The binder covers a surface of bacterial steroid delta-isomerase where exposed strands, rich in nonpolar side chains, lie between a charged helix and proline-containing loops. Everything here, structure and outcome alike, is a model prediction, and experiments might tell a different story.

The target: MSYWDADAEYYAHPNDLLAKGADAIRQRHIARFQEPDLFGQLERRDVLGGFVIDHELVTRNFPGGKAQVKVVAIYELRHGKIARAWFIVGAPTPVE

The starting nanobody, numbered sequentially rather than by an antibody scheme: EVQLVESGGGLVQPGGSLRLSCAASGFTFSNYVFAWFRQAPGKEREGVSGILPSLGFTYYADSVKGRFTISSDNAKNTVYLQMNSLRPEDTAVYYCARAFLLSGSKLRPDEWDYWGKGTLVTVSS

The two are predicted to dock like this:
């Protein structure tokens, strides 16, 4: 978990607000600390005018199986903290 | 507006069957994992079954495995729970819930983003 602004907003792209506030966003990620085989690989990072755009390949367990998901994470930075984030997810593909 | 609307609950005798539906609207269905939870009086809400509709992955709690079947109709943004061989212990309010694909992967209630209002299933003689 990086430094989230106190009033940060977390979206499933384009407009699905999933959490607001650094505490709520942190709670969403607590389960990830308890999944030792949960794994995200940063494939590319671009910095563009106050935004960080990450291309990730995320491997994780879903109900009934493990799959990989391509993700584009878009972070808007203000005052050195993340003010808003949007996550674009691709169609999951099976690992096993 | 995000909605998860459950239907299909009711009173049924032991050994009977019911089919629950969860109609989803107001969000991109393919971005989410879905699950059915249930809560009996005086008990904690517990996971029943889950589905990842894009791949058809399914999961069942041991107490319902072989009796319940989860499925989805992705064109209608709808998730189903077929409940067969019902027992009095299955009596509960059944809830449909969604979780974003990047959220937690377990059937724990605190990992799910939105919940329907629930539909009551009563299994009684």
């Amino acid at each position: 978990m990086s430094y989230w602004d106190a009033d940060a907003e977390y979206y499933a792209h384009p407009n699905d607000l999933l959490a607001k506030g650094a505490d709520a966003i942190r709670q969403r990620h607590i389960a990830r600390f308890q999944e030792p085989d949960l794994f995200g690989q940063l494939e590319r990072r671009d910095v563009l005018g106050g935004f960080v755009i990450d291309h990730e390949l995320v491997t994780r367990n879903f109900p009934g199986g493990k799959a990989q998901v391509k993700v584009v994470a878009i972070y808007e930075l203000r005052h050195g903290k993340i003010a808003r984030a949007w996550f674009i997810v691709g169609a999951p593909t099976p690992v096993e | 507006e995000v909605q998860l609307v459950e239907s299909g609950g009711g009173l049924v005798q032991p050994g009977g069957s019911l089919r629950l539906s969860c109609a989803a609207s107001g969000f991109t269905f393919s971005n989410y994992v879905f699950a059915w939870f249930r809560q009996a009086p005086g008990k904690e809400r517990e996971g029943v079954s889950g589905i990842l509709p894009s791949l058809g992955f399914t999961y069942y709690a041991d107490s319902v495995k072989g009796r319940f079947t989860i499925s989805s109709d992705n064109a209608k943004n709808t998730v189903y729970l077929q409940m067969n061989s019902l027992r009095p212990e299955d009596t509960a309010v059944y809830y449909c819930a969604r979780a974003f694909l990047l959220s937690g992967s377990k059937l724990r209630p605190d990992e799910w983003d939105y919940w329907g209002k629930g539909t009551l299933v009563t299994v009684s003689s």

At the outset, the binder's CDR3 lays Phe100, Leu101 and Leu102 against a nonpolar patch that includes target Phe62, Phe87 and Val89. CDR2 covers target Pro63, Pro92 and Pro94, while CDR1 reaches target Asp16. Every change is made in the binder and judged against the parent sequence, the best design so far.

Problem: Give me a call on S105Y with E111Y: keep, cut, or indifferent?

Solution: Keep; predicted binding improves, and this mutant becomes the parent sequence. In CDR3, Ser105 hydrogen-bonds to target Glu35 and the backbone of Asn61. Tyr105 gives up Glu35, pairs backbone to backbone with Asn61, and rests on Phe62 and Pro63. Glu111 only grazes target Ala31, and Tyr111 finds no steady partner here. Covering nonpolar surface with a ring plausibly helps, though the two changes are not separated.

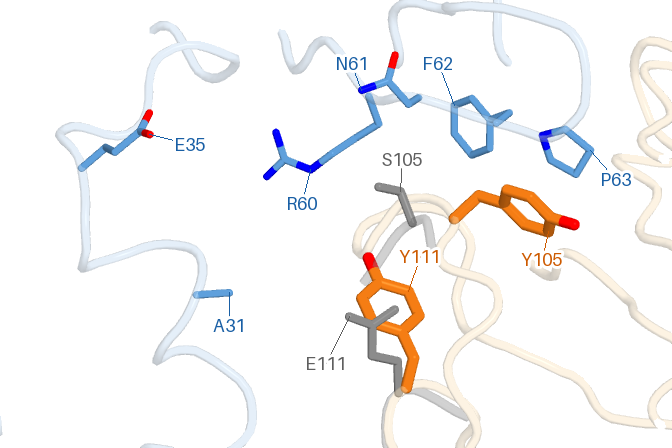
S105Y and E111Y near target Ala31, Glu35, Asn61, Phe62 and Pro63, with old side chains gray, new ones orange and target residues blue. Here and below, any dashes link polar atoms that lie close in one sampled model; the text goes by what most predictions agree on, which may be fewer bonds.

Problem: Explain whether the L55F, Y59W mutant gains or loses affinity.

Solution: It loses predicted affinity. In CDR2, Leu55 touches target Pro92 and Pro94, whereas Phe55 reaches only Pro92. Trp59 lies on target Pro63 just as tyrosine does. Binder Thr58 also loses its backbone bond to target Gly64, so the larger rings may unseat CDR2, despite new contacts from CDR1.

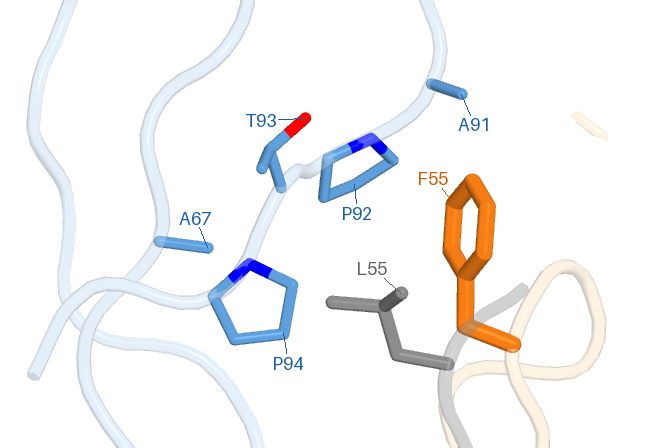
L55F beside target Pro92, Thr93 and Pro94.

Problem: What do G26F and L101P do to binding?

Solution: They weaken predicted binding greatly. Leu101 nestles among target Phe62, Val69, Val89 and Pro92, while proline merely brushes the surface. Its short ring cannot reach as far and constrains the backbone, which probably matters here. In CDR1, Gly26 grazes target Asp16, and Phe26 has no lasting contact.

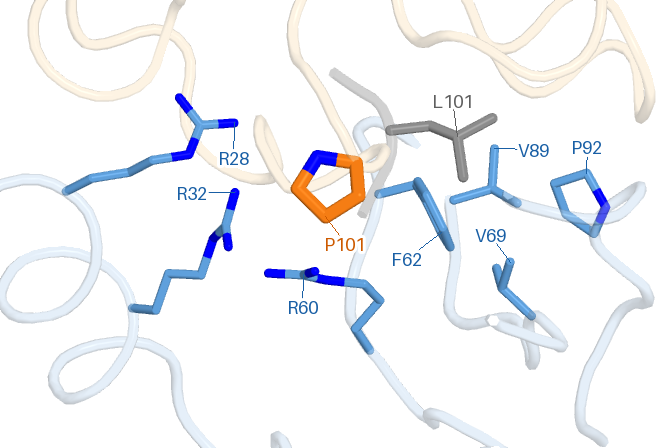
L101P among target Phe62, Val69, Val89 and Pro92.

Problem: Could you tell me whether F57R with S103T tends to improve or spoil binding?

Solution: It tends to improve predicted binding, and both changes enter the parent sequence. In CDR2, Phe57 covers target Pro63, Gly64, Gly65 and Pro94; Arg57 retains only Gly64 and Pro94. In CDR3, Thr103 preserves serine's hydrogen bond to target Arg28 and adds a methyl group. The contacts do not explain the gain.

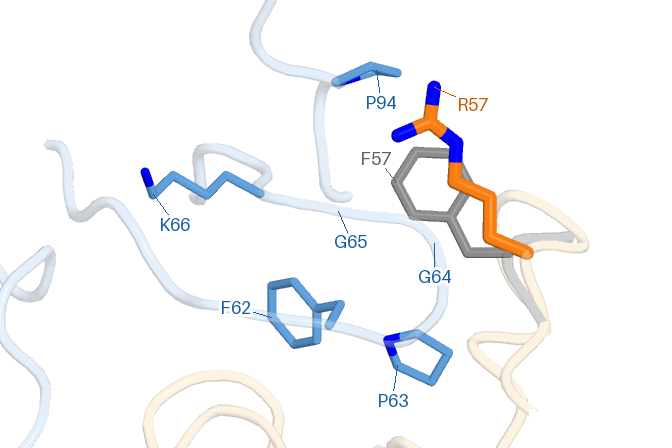
F57R beside target Pro63, Gly64, Gly65 and Pro94.

Problem: Could S54F with L102E weaken the interaction?

Solution: Yes, it is predicted to weaken it severely. Leu102 sits against target Val58, Val71 and Phe87. Glu102 keeps the backbone bond to Arg60 but trades that packing for a hydrogen bond to Tyr10 and a salt bridge with Arg32. These probably cannot repay the cost of putting a charge in a greasy site. In CDR2, Ser54 skims target Pro92, and Phe54 settles on nothing.

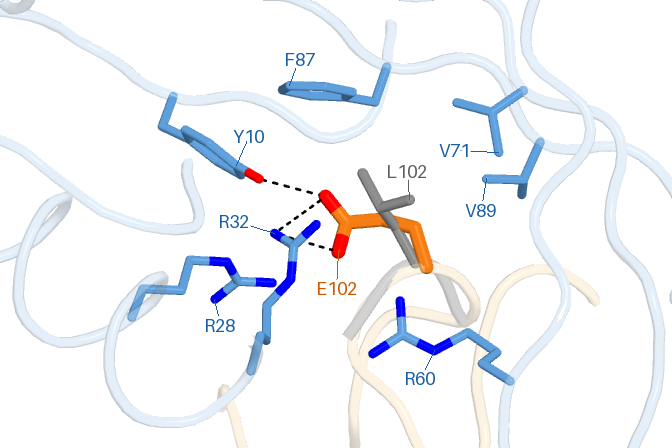
L102E among target Tyr10, Arg32, Arg60, Val71 and Phe87.

Problem: Does the G50D, R108D mutant weaken or strengthen the association?

Solution: It weakens the modelled association. Gly50 in CDR2 scarcely meets target Pro63, while Asp50 presses against it, although proline offers a carboxylate no partner. In CDR3, Asp108 lacks arginine's faint contact with target Ala31 and Gln34. The salt bridge from binder Lys106 to target Glu35 also disappears. Either new charge could be responsible.

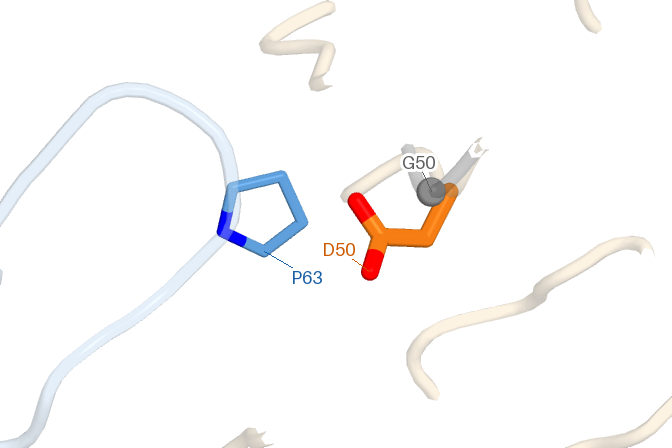
G50D next to target Pro63.

Problem: What is your call on L102G with R108S: keep, cut, or indifferent?

Solution: Cut; predicted binding worsens. Without a side chain, Gly102 no longer packs against target Val58, Val71 and Phe87, presumably leaving a hollow. Ser108 gives up only arginine's glancing contacts with target Ala31 and Gln34, so the missing leucine is the likelier cause.

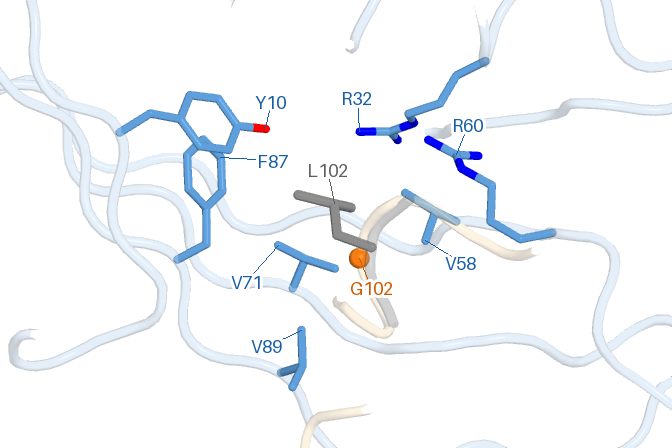
L102G facing target Val58, Arg60, Val71 and Phe87.

Problem: Explain whether the R57E, Y111P mutant gains or loses affinity.

Solution: It loses a great deal of predicted affinity. Glu57 hydrogen-bonds to the backbone of target Gly64 but lacks arginine's packing on Gly64 and Pro94. Tyr111, which leans on target Ala31 in this parent sequence, becomes a proline with no steady contact. Binder Tyr105 also loses its backbone bond to target Asn61, hinting that proline may reshape CDR3.

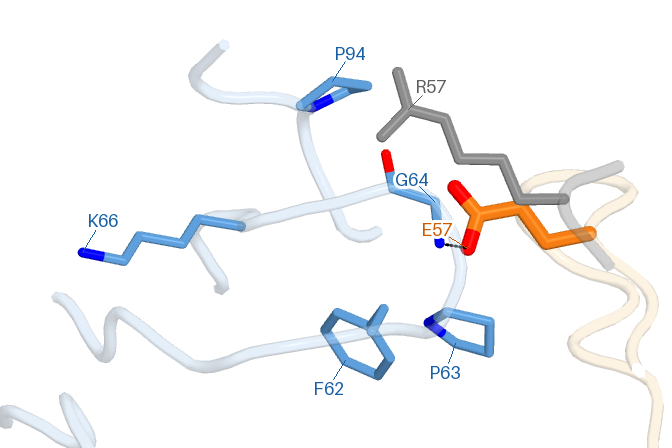
R57E near target Pro63, Gly64, Lys66 and Pro94.

Problem: What do V33A and Y105L do to binding?

Solution: They weaken computed binding sharply. In CDR1, Val33 touches target Pro63, and alanine falls short. Leu105 keeps tyrosine's contacts with target Asn61, Phe62 and Pro63, though perhaps less snugly than a flat ring. Binder Leu101, Leu102 and Thr103 each lose a partner too, suggesting that CDR3 loosens.

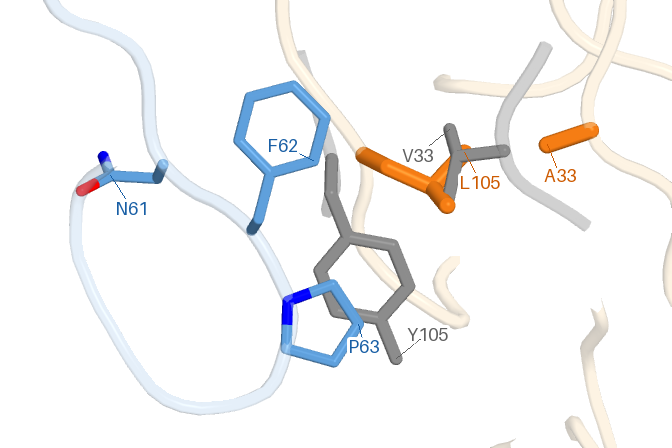
Y105L and V33A around target Asn61, Phe62 and Pro63.

Problem: Would you say R98L with T103N tends to improve or spoil binding?

Solution: It tends to spoil predicted binding badly. At the base of CDR3, Arg98 forms a salt bridge with target Asp16, which leucine cannot replace. Asn103 rests on target Arg32 instead of hydrogen-bonding to Arg28 as threonine does. Binder Thr28 and Phe29 pick up bonds to target Asp16, but apparently do not compensate.

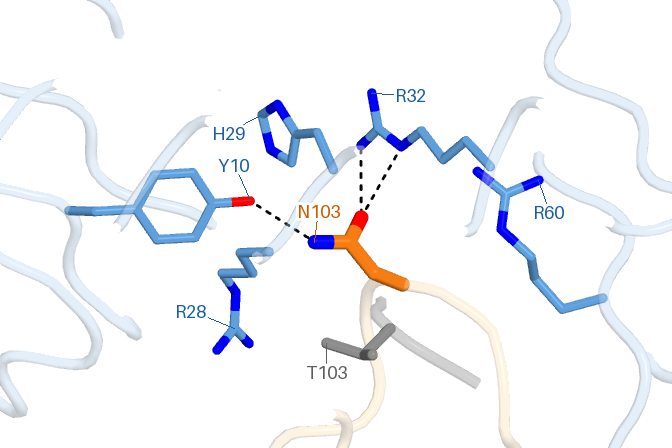
T103N near target Tyr10, Arg28, Arg32 and Arg60.

Problem: Could G104L with Y105R weaken the interaction?

Solution: Yes, a large loss is predicted. Arg105 leaves target Phe62 and Pro63, drops the backbone bond to Asn61, and forms a salt bridge with Glu35. That puts it near the like charge of target Arg60, and binder Lys106 loses its own bridge to Glu35. Leu104, like glycine, hardly touches the target, and may strain the loop.

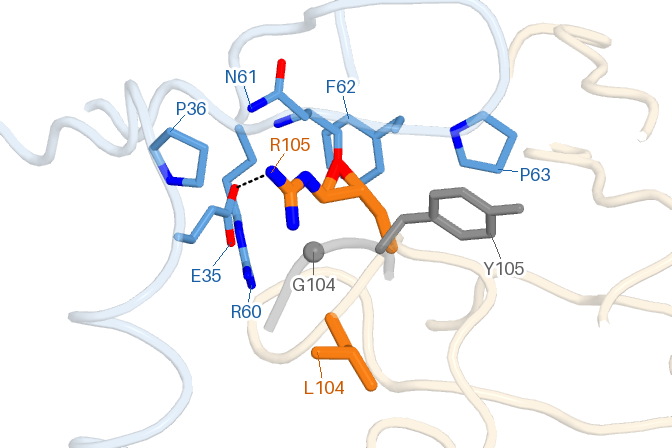
Y105R and G104L near target Glu35, Arg60, Asn61, Phe62 and Pro63.

Problem: Does the V33W, L101V mutant weaken or strengthen the association?

Solution: It weakens the predicted association greatly. Of leucine's partners, target Phe62, Val89 and Pro92, the shorter Val101 keeps only Val89. Trp33 adds target Phe62 to valine's contact with Pro63, but its bulk may crowd the site, since binder Tyr105 loses its backbone bond to target Asn61.

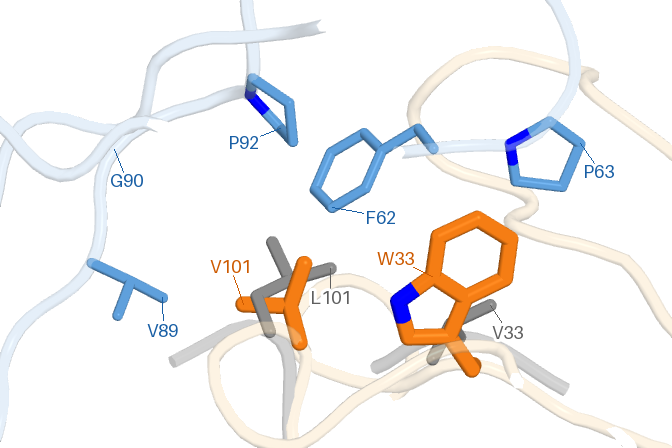
L101V and V33W among target Phe62, Pro63, Val89 and Pro92.

Problem: Give me a call on T58W with T103I: keep, cut, or indifferent?

Solution: Cut; modelled binding worsens. In CDR2, Trp58 keeps threonine's backbone bond to target Gly64 and adds nothing. Ile103 still touches target Arg28 but has no hydroxyl for the hydrogen bond. A small polar side chain may better suit these charged surroundings.

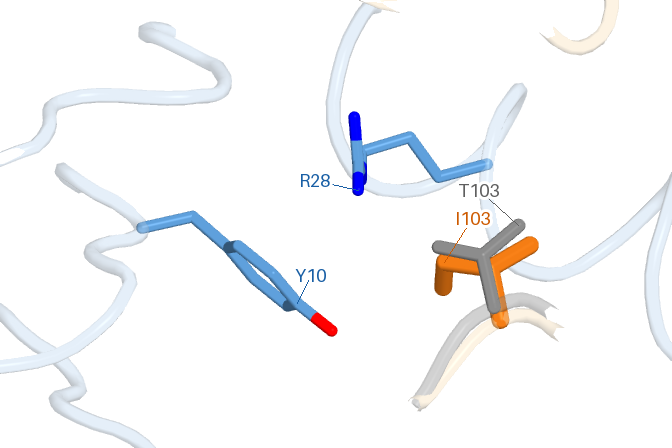
T103I beside target Tyr10 and Arg28.

Problem: Explain whether the G50E, L102E mutant gains or loses affinity.

Solution: It loses much predicted affinity. No reliable pose emerges, so the new contacts are unknown. In the parent sequence, Gly50 lies near target Pro63 and Leu102 against target Val58, Val71 and Phe87. Both sites are nonpolar, and the result agrees with the earlier mutants carrying acids there.

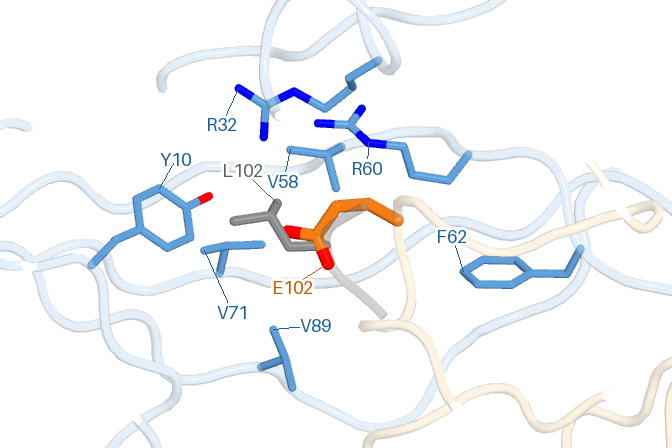
L102E, laid onto the parent sequence's pose, near target Arg32, Val58, Arg60 and Val71.

Problem: What do G50S and L52N do to binding?

Solution: They weaken predicted binding severely, and the model cannot place this mutant with confidence. The CDR2 residues being replaced are Leu52, which spans target Phe62 and Pro92, and Gly50, which grazes target Pro63. A polar amide is probably a poor substitute for that leucine, though serine may contribute.

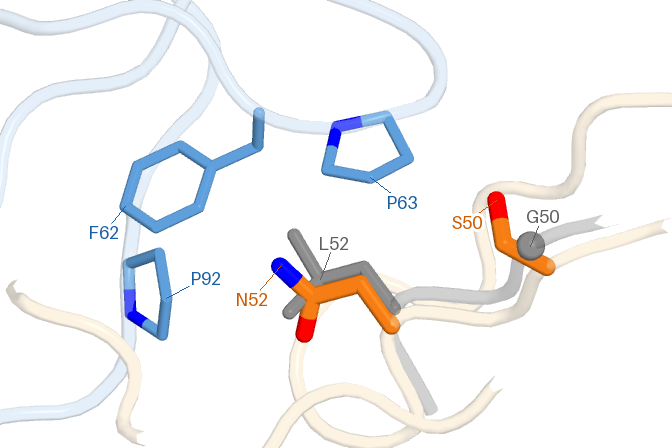
L52N and G50S near target Phe62, Pro63 and Pro92.

Problem: Please tell me whether F34Y with Y105W tends to improve or spoil binding.

Solution: It tends to improve predicted binding, and this mutant becomes the parent sequence. Trp105 retains the backbone bond to target Asn61 and the packing on Phe62 and Pro63, and now also lies against Asn61. The broader ring plausibly covers this loop better. Position 34 in CDR1 has no steady contact either way, though an indirect effect remains possible.

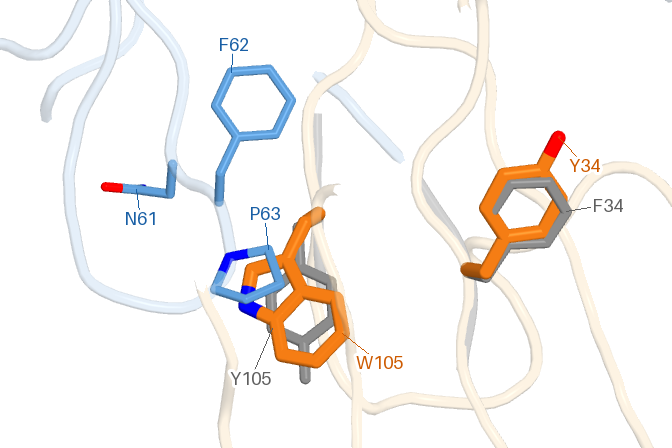
Y105W and F34Y with target Asn61, Phe62 and Pro63.

Problem: Could T103S with K106R weaken the interaction?

Solution: Unlikely; predicted binding stays similar, and the parent sequence stands. Thr103 now rests on target Arg32, and serine does likewise. In CDR3, Arg106 preserves lysine's packing and salt bridge with target Glu35. Both changes conserve the chemistry, which probably explains the tolerance.

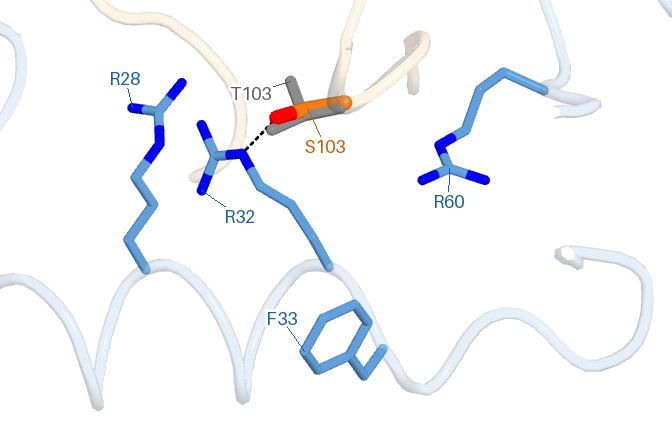
T103S near target Arg28, Arg32 and Arg60.

The best design overall carries F34Y, F57R, S103T, S105W and E111Y. It is predicted to bind far better than the start, with a confidently modelled interface.

Its sequence: EVQLVESGGGLVQPGGSLRLSCAASGFTFSNYVYAWFRQAPGKEREGVSGILPSLGRTYYADSVKGRFTISSDNAKNTVYLQMNSLRPEDTAVYYCARAFLLTGWKLRPDYWDYWGKGTLVTVSS

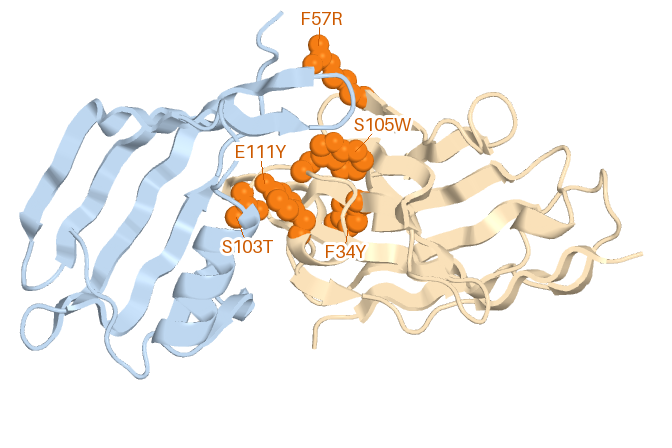
The final complex, with the target pale blue, the binder pale orange and side chains that differ from the start as orange spheres.

What does this target want from a binder? Since changes come in pairs, single-position preferences are inferences. The predictions favor a nonpolar CDR3 core: Phe100, never varied, on target Ala12, Leu18, Phe87 and Val89; Leu101 reaching Phe62 and Pro92; and Leu102 against Val58, Val71 and Phe87. They favor a broad aromatic ring at binder position 105, over target Asn61 to Pro63, supported by medium-sized nonpolar Val33, Leu52 and Leu55, with glycine retained at 50.

Around that core, the favored design pairs binder Arg98 with target Asp16, lysine or arginine at 106 with target Glu35, and binder Asp113 with target Arg28 and Arg32. It has threonine or serine at 103, Arg57 along target Gly64 and Pro94, and Tyr111 against target Arg32. The predictions disfavor shortening the core leucines, putting acids at binder positions 50 or 102, introducing proline into CDR3, and trading nonpolar packing for a new salt bridge.